# Tuning a minibinder against integration host factor subunit beta

The starting design is a 65-residue helical minibinder that lays its first and third helices against integration host factor subunit beta, a DNA-bending protein subunit, here from Bacteroidota.

Target sequence: MRHLRSLKKRASYLQPHNKQGKTMRKADLVASIADKTGVAKVDVLVTMEAFFNEVKETLAKGENVYIRGFGSYVIKKRAKKIGRHIKKNKAIEIPEHFIPSFKPAKVFVEQVKEKVTSAPVDEGNED

Starting binder sequence: QNEGLSEDDRRALDILVNMLIWLLYRMEPSAARRVERAIRGKSGAEAFRIAVPVFLEVRRARQAQ

The two are predicted to dock like this:
């Protein structure tokens, strides 16, 4: 019979370090671009934020955004459906609505197909 | 400068420049055309260094309203 030493978590509850570098955040992108271009980090950050804000505002107006060599931000229509209110345990109507979506350019898709051999799996999302 | 950048880095920066030009056309088309002329024959880091200040100037002017 194995002795259960304690309920304390060991250092192993720290995430495997081989996964810490898989997620690149906005600040990492800003630093990378600034380093490669010589443009100050603050200027890169402001520019990047303005781009994304304008994309969001354009999509909110029902207009698509096309970026050559990268892809398109588009609006997709979601049909009306019947859902269930978790706390009330009753049927509710989810009206038709629109969601933003991204359609990568072919060159982008092919680059991922050629270079990626493993990645965090993100399957089964409704969008 | 572009010196020392990989081809992939240069292409990625060209995409960012395209994003900035798209922004500029929505904000101030004359500034977008000015950037397009100024970056003709240039790419990557050099084009980005030209486009960013113009974008920031236009943005600042519009935010002052």
């Amino acid at each position: 019979m194995r002795h259960l030493r304690s309920l304390k978590k060991r250092a192993s509850y720290l995430q495997p370090h081989n996964k810490q570098g898989k997620t690149m955040r906005k600040a990492d992108l800003v630093a990378s671009i600034a380093d490669k271009t010589g443009v100050a980090k603050v200027d890169v950050l402001v520019t990047m934020e303005a781009f994304f804000n304008e994309v969001k505002e354009t999509l909110a107006k029902g207009e698509n955004v096309y970026i050559r060599g990268f892809g398109s931000y588009v609006i997709k229509k979601r049909a009306k459906k019947i859902g269930r209110h978790i706390k009330k345990n009753k049927a509710i109507e989810i009206p038709e609505h629109f969601i933003p979506s991204f359609k990568p350019a072919k060159v982008f898709v092919e680059q991922v197909k050629e270079k990626v051999t493993s990645a965090p799996v993100d399957e089964g999302n409704e969008d | 400068q572009n010196e020392g950048l990989s081809e992939d880095d240069r292409r990625a920066l060209d995409i960012l420049v395209n994003m900035l030009i798209w922004l500029l056309y929505r904000m101030e088309p004359s500034a977008a055309r000015r950037v397009e002329r100024a970056i003709r024959g240039k790419s990557g880091a050099e084009a980005f260094r030209i486009a960013v200040p113009v974008f920031l100037e236009v943005r600042r002017a519009r935010q002052a309203q």

The binder's first helix sets Ile15, Met19, Trp22 and Leu23 on a hydrophobic patch that includes target Phe51, Val65, Ile67 and Phe70. On either side, binder Asp8, Asp9 and Arg26 form salt bridges. The third helix places Phe48 against target Ile33, Thr37 and Val39, and Phe55 against target Thr47 and Ala50.

All structures and binding effects here are computed estimates, still to be tested by experiment. Each design makes two substitutions in the binder and is compared with the baseline, the best design so far.

## Methionine 19 to isoleucine, arginine 59 to leucine

Predicted binding is weaker, so the starting design remains the baseline. Met19 touches target Phe51, Ile67 and Phe70, whereas the shorter, branched isoleucine misses Phe70. Position 59 trades its contact with target Val46 for one with Ala50. Poorer coverage of the hydrophobic patch is a plausible cost, although either substitution could be responsible.

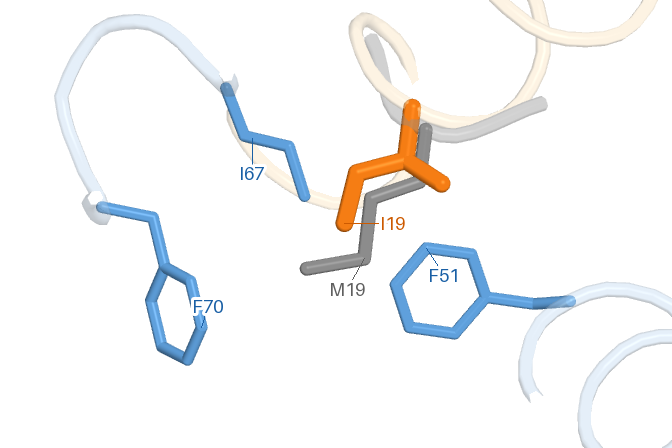
Methionine 19 to isoleucine beside target Phe51, Ile67 and Phe70, with the old side chain gray, the new one orange and target residues blue. Only one of the repeated predictions is pictured each time, with dashes for its possible hydrogen bonds; the text follows the consensus of the predictions, so the two can differ.

## Tryptophan 22 to histidine, phenylalanine 55 to histidine

This design ranks far lower and has no reliable placement on the target. Trp22 spans target Phe51, Glu54, Val55 and Val65, while Phe55 covers target Thr47 and Ala50. Histidine is smaller and more polar than either, so hydrophobic packing probably suffers on both helices.

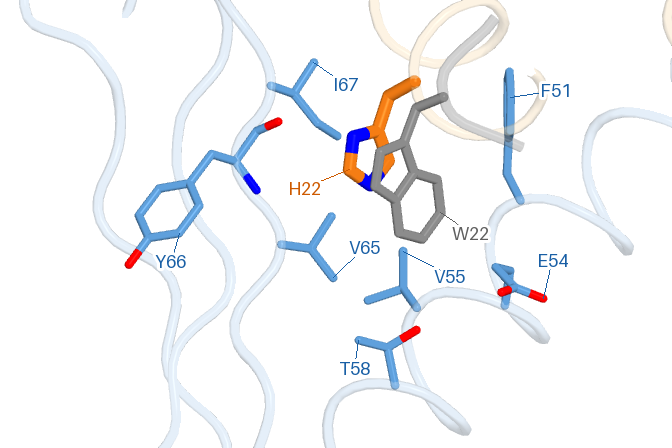
Tryptophan 22 to histidine, with target Phe51, Glu54, Val55 and Val65.

## Leucine 20 to glycine, arginine 26 to histidine

The pair is predicted to diminish binding sharply, leaving the complex uncertain. Glycine removes the side chain that rests on target Thr47 and tends to loosen a helix. Histidine, short and mostly neutral, is unlikely to reproduce Arg26's salt bridges with target Glu54 and Glu63. This design alone cannot separate the two effects.

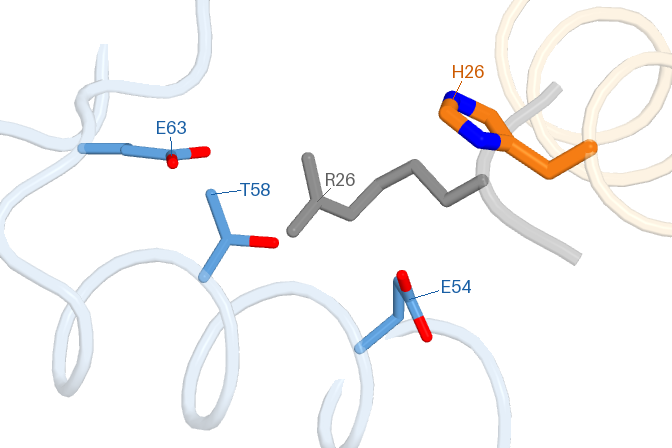
Arginine 26 to histidine near target Glu54, Thr58 and Glu63.

## Alanine 45 to tyrosine, phenylalanine 48 to glutamine

Predicted binding is much weaker, and no dependable arrangement emerges. Both original residues touch target Thr37, and Phe48 also meets target Ile33 and Val39. Tyrosine may crowd a space suited to alanine, while glutamine puts a polar amide against largely nonpolar neighbors.

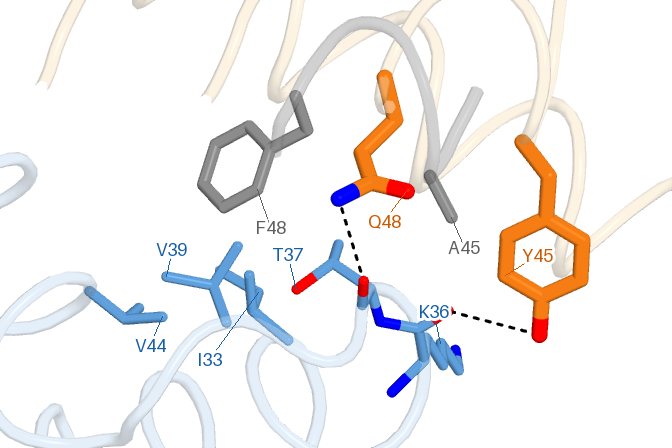
Alanine 45 to tyrosine and phenylalanine 48 to glutamine, facing target Ile33, Thr37 and Val39.

## Glycine 4 to aspartate, arginine 62 to glutamine

This design is predicted to bind better and becomes the baseline. Neither position, in the opening loop or late in the third helix, touches the target consistently before or after. Elsewhere, binder Phe55 gains packing on target Val46. The binder also becomes less positive, which might suit a lysine-rich target, but any benefit appears indirect.

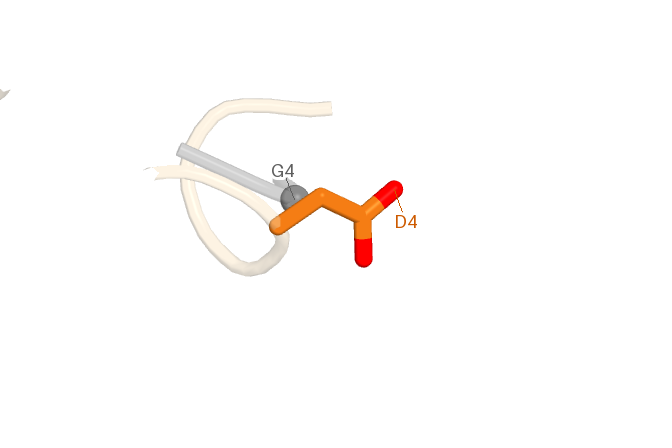
Glycine 4 to aspartate, with no target residue near enough to draw.

## Methionine 19 to alanine, leucine 23 to proline

The design ranks far below the new baseline, with no trustworthy bound position. Alanine lacks methionine's reach into the hydrophobic patch. Leu23 packs against target Ala50, Phe51 and Glu54, and proline there removes a backbone hydrogen bond donor, probably distorting the first helix.

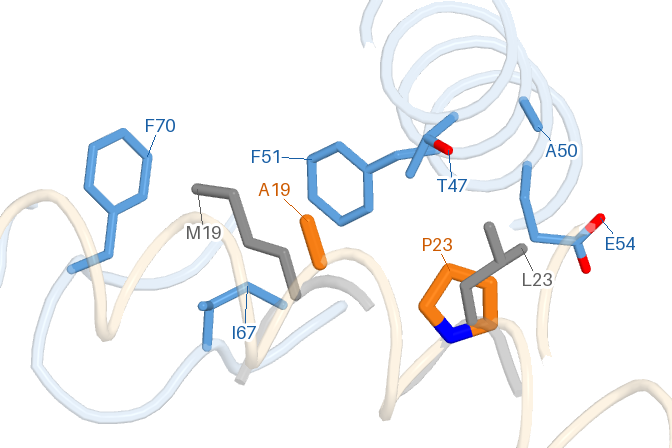
Methionine 19 to alanine and leucine 23 to proline, overlaid on the baseline's pose near target Ala50, Phe51, Ile67 and Phe70.

## Methionine 19 to phenylalanine, arginine 49 to leucine

These substitutions are predicted to diminish binding greatly. Phe19 meets the same three target residues as methionine, though its rigid ring may fit them less comfortably. Arg49 hydrogen-bonds to the backbone of target Thr37; leucine's side chain cannot, and it packs on target Val39 instead. The lost bond and the bulkier ring are both possible causes.

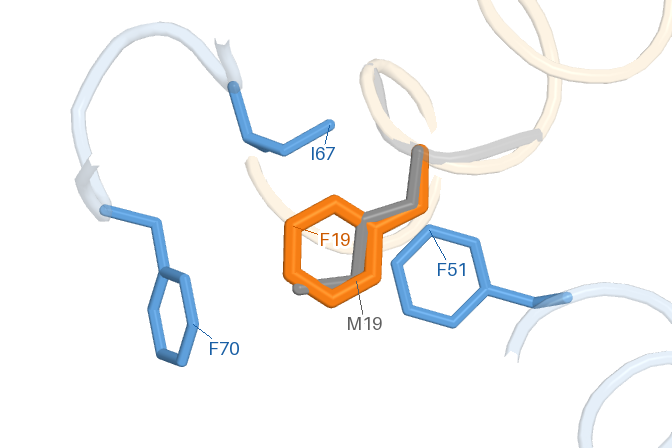
Methionine 19 to phenylalanine among target Phe51, Ile67 and Phe70.

## Phenylalanine 48 to methionine, arginine 49 to aspartate

The design is predicted to bind far worse, and its position on the target is unresolved. Methionine stays hydrophobic but lacks the flat ring that covers target Ile33, Thr37 and Val39. Aspartate reverses the charge at position 49 and cannot donate arginine's hydrogen bond. Together they probably undermine this end of the third helix's interface.

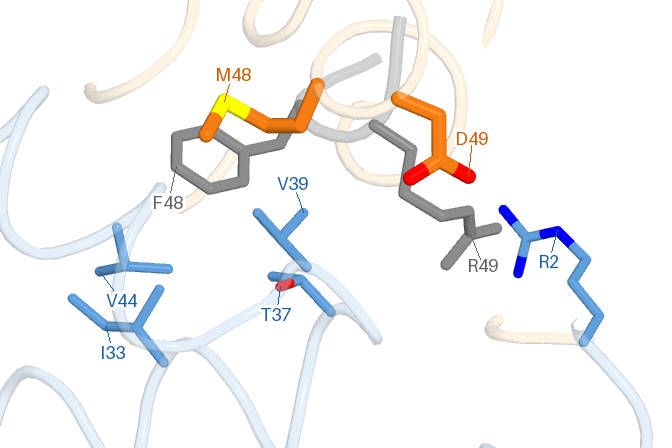
Phenylalanine 48 to methionine and arginine 49 to aspartate, near target Ile33, Thr37 and Val39.

## Tryptophan 22 to tyrosine, valine 52 to lysine

Predicted binding is far weaker, with no convincing complex. Tyrosine offers less surface than Trp22, which in this baseline also reaches target Ile67. Val52 only grazes target Val39, Asp43 and Thr47, but a long, charged lysine may be hard to accommodate there.

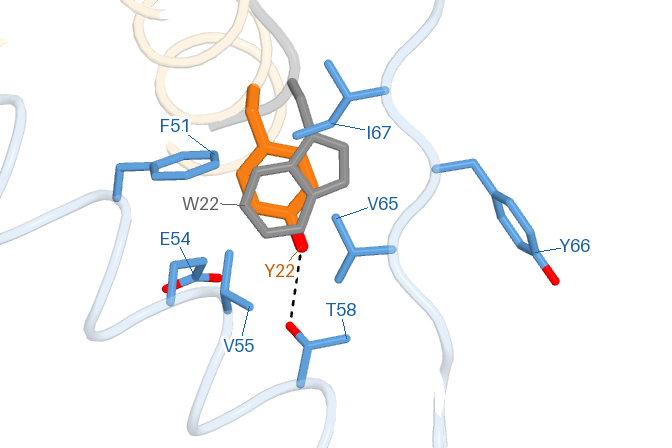
Tryptophan 22 to tyrosine beside target Phe51, Val55, Val65 and Ile67.

## Leucine 16 to isoleucine, arginine 26 to asparagine

This design ranks much lower. Ile16 keeps leucine's contact with target Ile33. Asn26 still touches target Glu54 but loses both salt bridges and the hydrogen bond to target Thr58. Those losses need not be the cause: isoleucine branches close to the backbone, and both new residues favor helices less than those they replace.

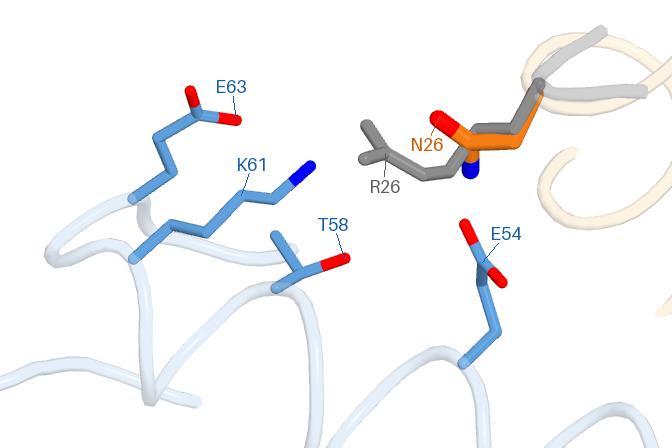
Arginine 26 to asparagine, with target Glu54, Thr58, Lys61 and Glu63.

## Isoleucine 39 to threonine, proline 53 to arginine

The pair is predicted to boost binding and is carried forward into the baseline. Neither position 39, in the second helix, nor position 53, in the third, has a lasting target contact in either design. Removing a mid-helix proline might steady the helix carrying Phe48 and Phe55, but the contacts offer no explanation.

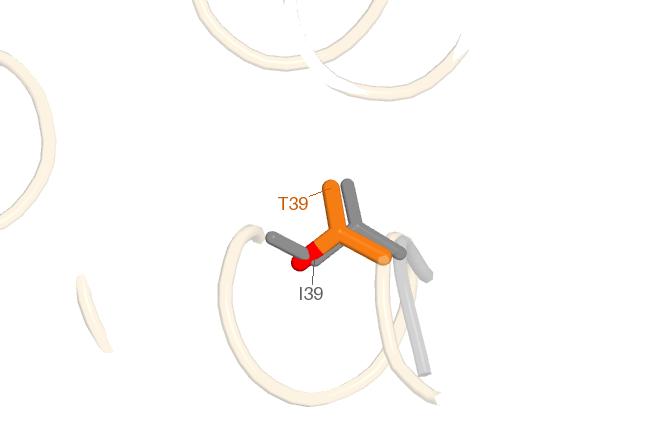
Isoleucine 39 to threonine, too far from the target for any of its residues to appear.

## Leucine 5 to glutamine, arginine 26 to histidine

Predicted binding is about the same, and the baseline stays. Gln5 gives up leucine's packing on target Lys36. His26 touches target Glu54 but loses both salt bridges and the bond to target Thr58.

Arg26 therefore looks dispensable here, perhaps because its bridges are exposed to water and it sits near the like charge of target Lys61. In hindsight, glycine 20 is the likelier problem in the earlier design containing His26, although the baselines differ.

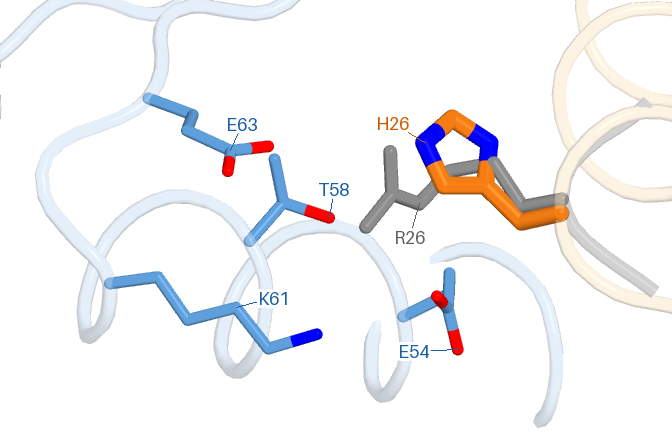
Arginine 26 to histidine beside target Glu54, Thr58, Lys61 and Glu63.

## Aspartate 9 to tyrosine, arginine 59 to isoleucine

This design is predicted to bind much worse. Tyr9 still packs on target Lys36 but lacks the charge for a salt bridge, and Ile59 loses contact with target Val46. Binder Leu56 picks up that contact. However, binder Leu5 and Leu16 lose their packing, and Asn18 loses a hydrogen bond that the baseline makes to the backbone of target Arg68. Such scattered changes suggest that the first helix shifts.

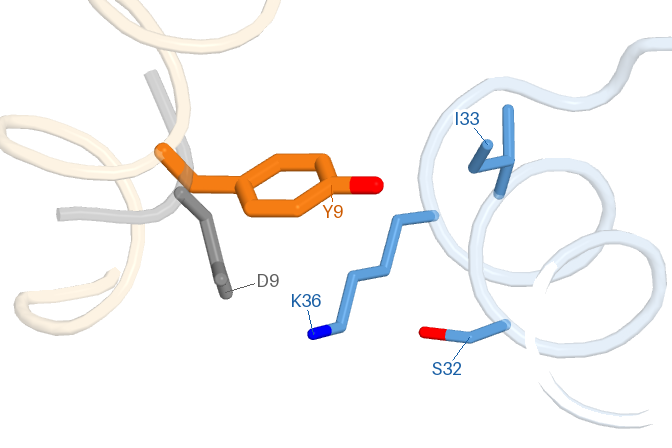
Aspartate 9 to tyrosine near target Ser32, Ile33 and Lys36.

## Tryptophan 22 to glycine, leucine 23 to tyrosine

The design ranks far lower and cannot be placed with confidence. Glycine removes the binder's broadest contact, while tyrosine adds bulk and a hydroxyl where leucine fits against target Ala50, Phe51 and Glu54. A cavity beside an overfilled site could explain the result.

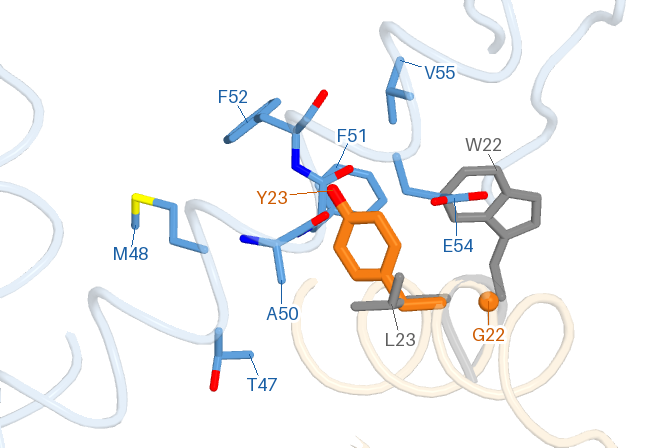
Tryptophan 22 to glycine and leucine 23 to tyrosine, superposed on the baseline's pose near target Ala50, Phe51, Glu54 and Val55.

## Isoleucine 15 to leucine, leucine 23 to valine

Predicted binding is weaker. Leu15 keeps target Gly69 but loses Phe70, and the shorter Val23 keeps target Phe51 but loses Ala50 and Glu54. Binder Asn18 also loses both hydrogen bonds to target Arg68, and Trp22 no longer meets target Ile67. Side-chain shape appears to matter here even when hydrophobicity is preserved.

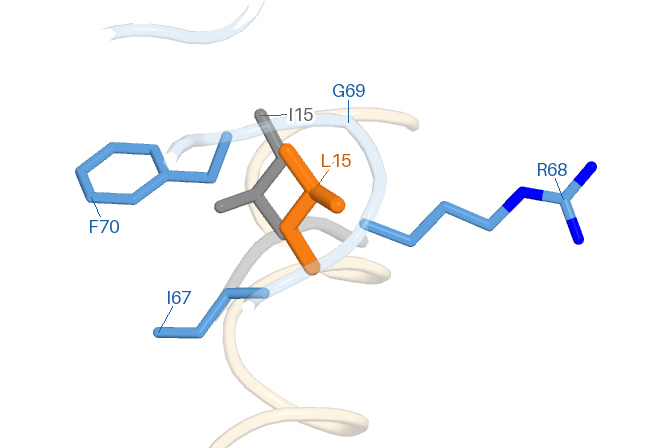
Isoleucine 15 to leucine, with target Ile67, Arg68, Gly69 and Phe70.

## Leucine 16 to alanine, threonine 39 to isoleucine

The design ranks about level with the baseline, which is retained. Ala16 loses leucine's packing on target Ile33, and position 39 remains clear of the target. Unless the effects cancel, neither that packing nor Thr39 matters much, hinting that replacing Pro53 supplied the earlier gain.

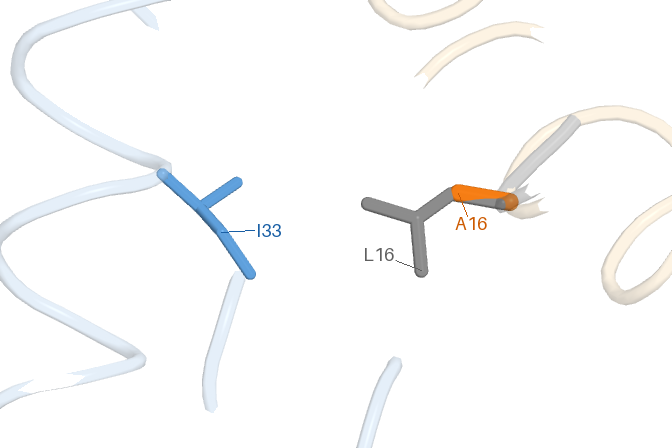
Leucine 16 to alanine opposite target Ile33.

## The final design and what this target favors

The best design combines glycine 4 to aspartate, isoleucine 39 to threonine, proline 53 to arginine and arginine 62 to glutamine. It is predicted to bind far better than the start, with a confidently modelled interface, although none of these four residues steadily contacts the target.

Final binder sequence: QNEDLSEDDRRALDILVNMLIWLLYRMEPSAARRVERATRGKSGAEAFRIAVRVFLEVRRAQQAQ

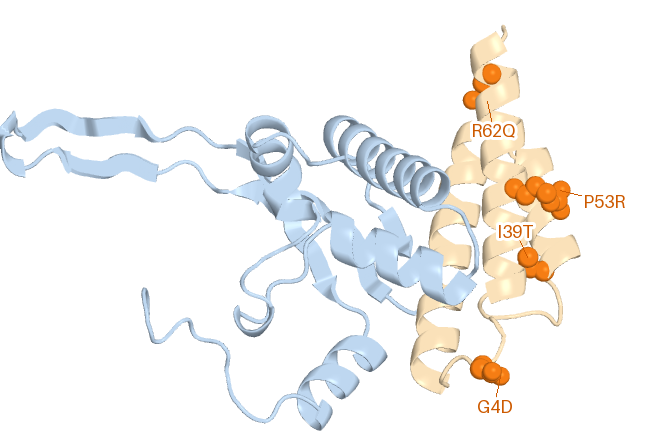
The final complex, with the target pale blue, the binder pale orange and the substituted side chains as orange spheres.

Because substitutions come in pairs, the preferences at single positions are inferences. On the binder's first helix, the predictions favor a closely fitted hydrophobic face: branched Ile15, flexible Met19, leucines at 20 and 23, and the large ring of Trp22. On the third, they favor aromatic Phe48 and Phe55, small Ala45, and a hydrogen bond donor such as Arg49 for the backbone of target Thr37. They also support keeping acidic Asp9 opposite target Lys36, and the best design has Asn18 bonded to target Arg68.

Binder positions 5, 16 and 26 tolerate glutamine, alanine and histidine respectively, but not necessarily other replacements. The predictions argue against shrinking, overfilling or adding polarity to the central contacts, and against glycine or proline within the binding helices. They favor preserving that face and seeking gains in the binder residues that lie away from it.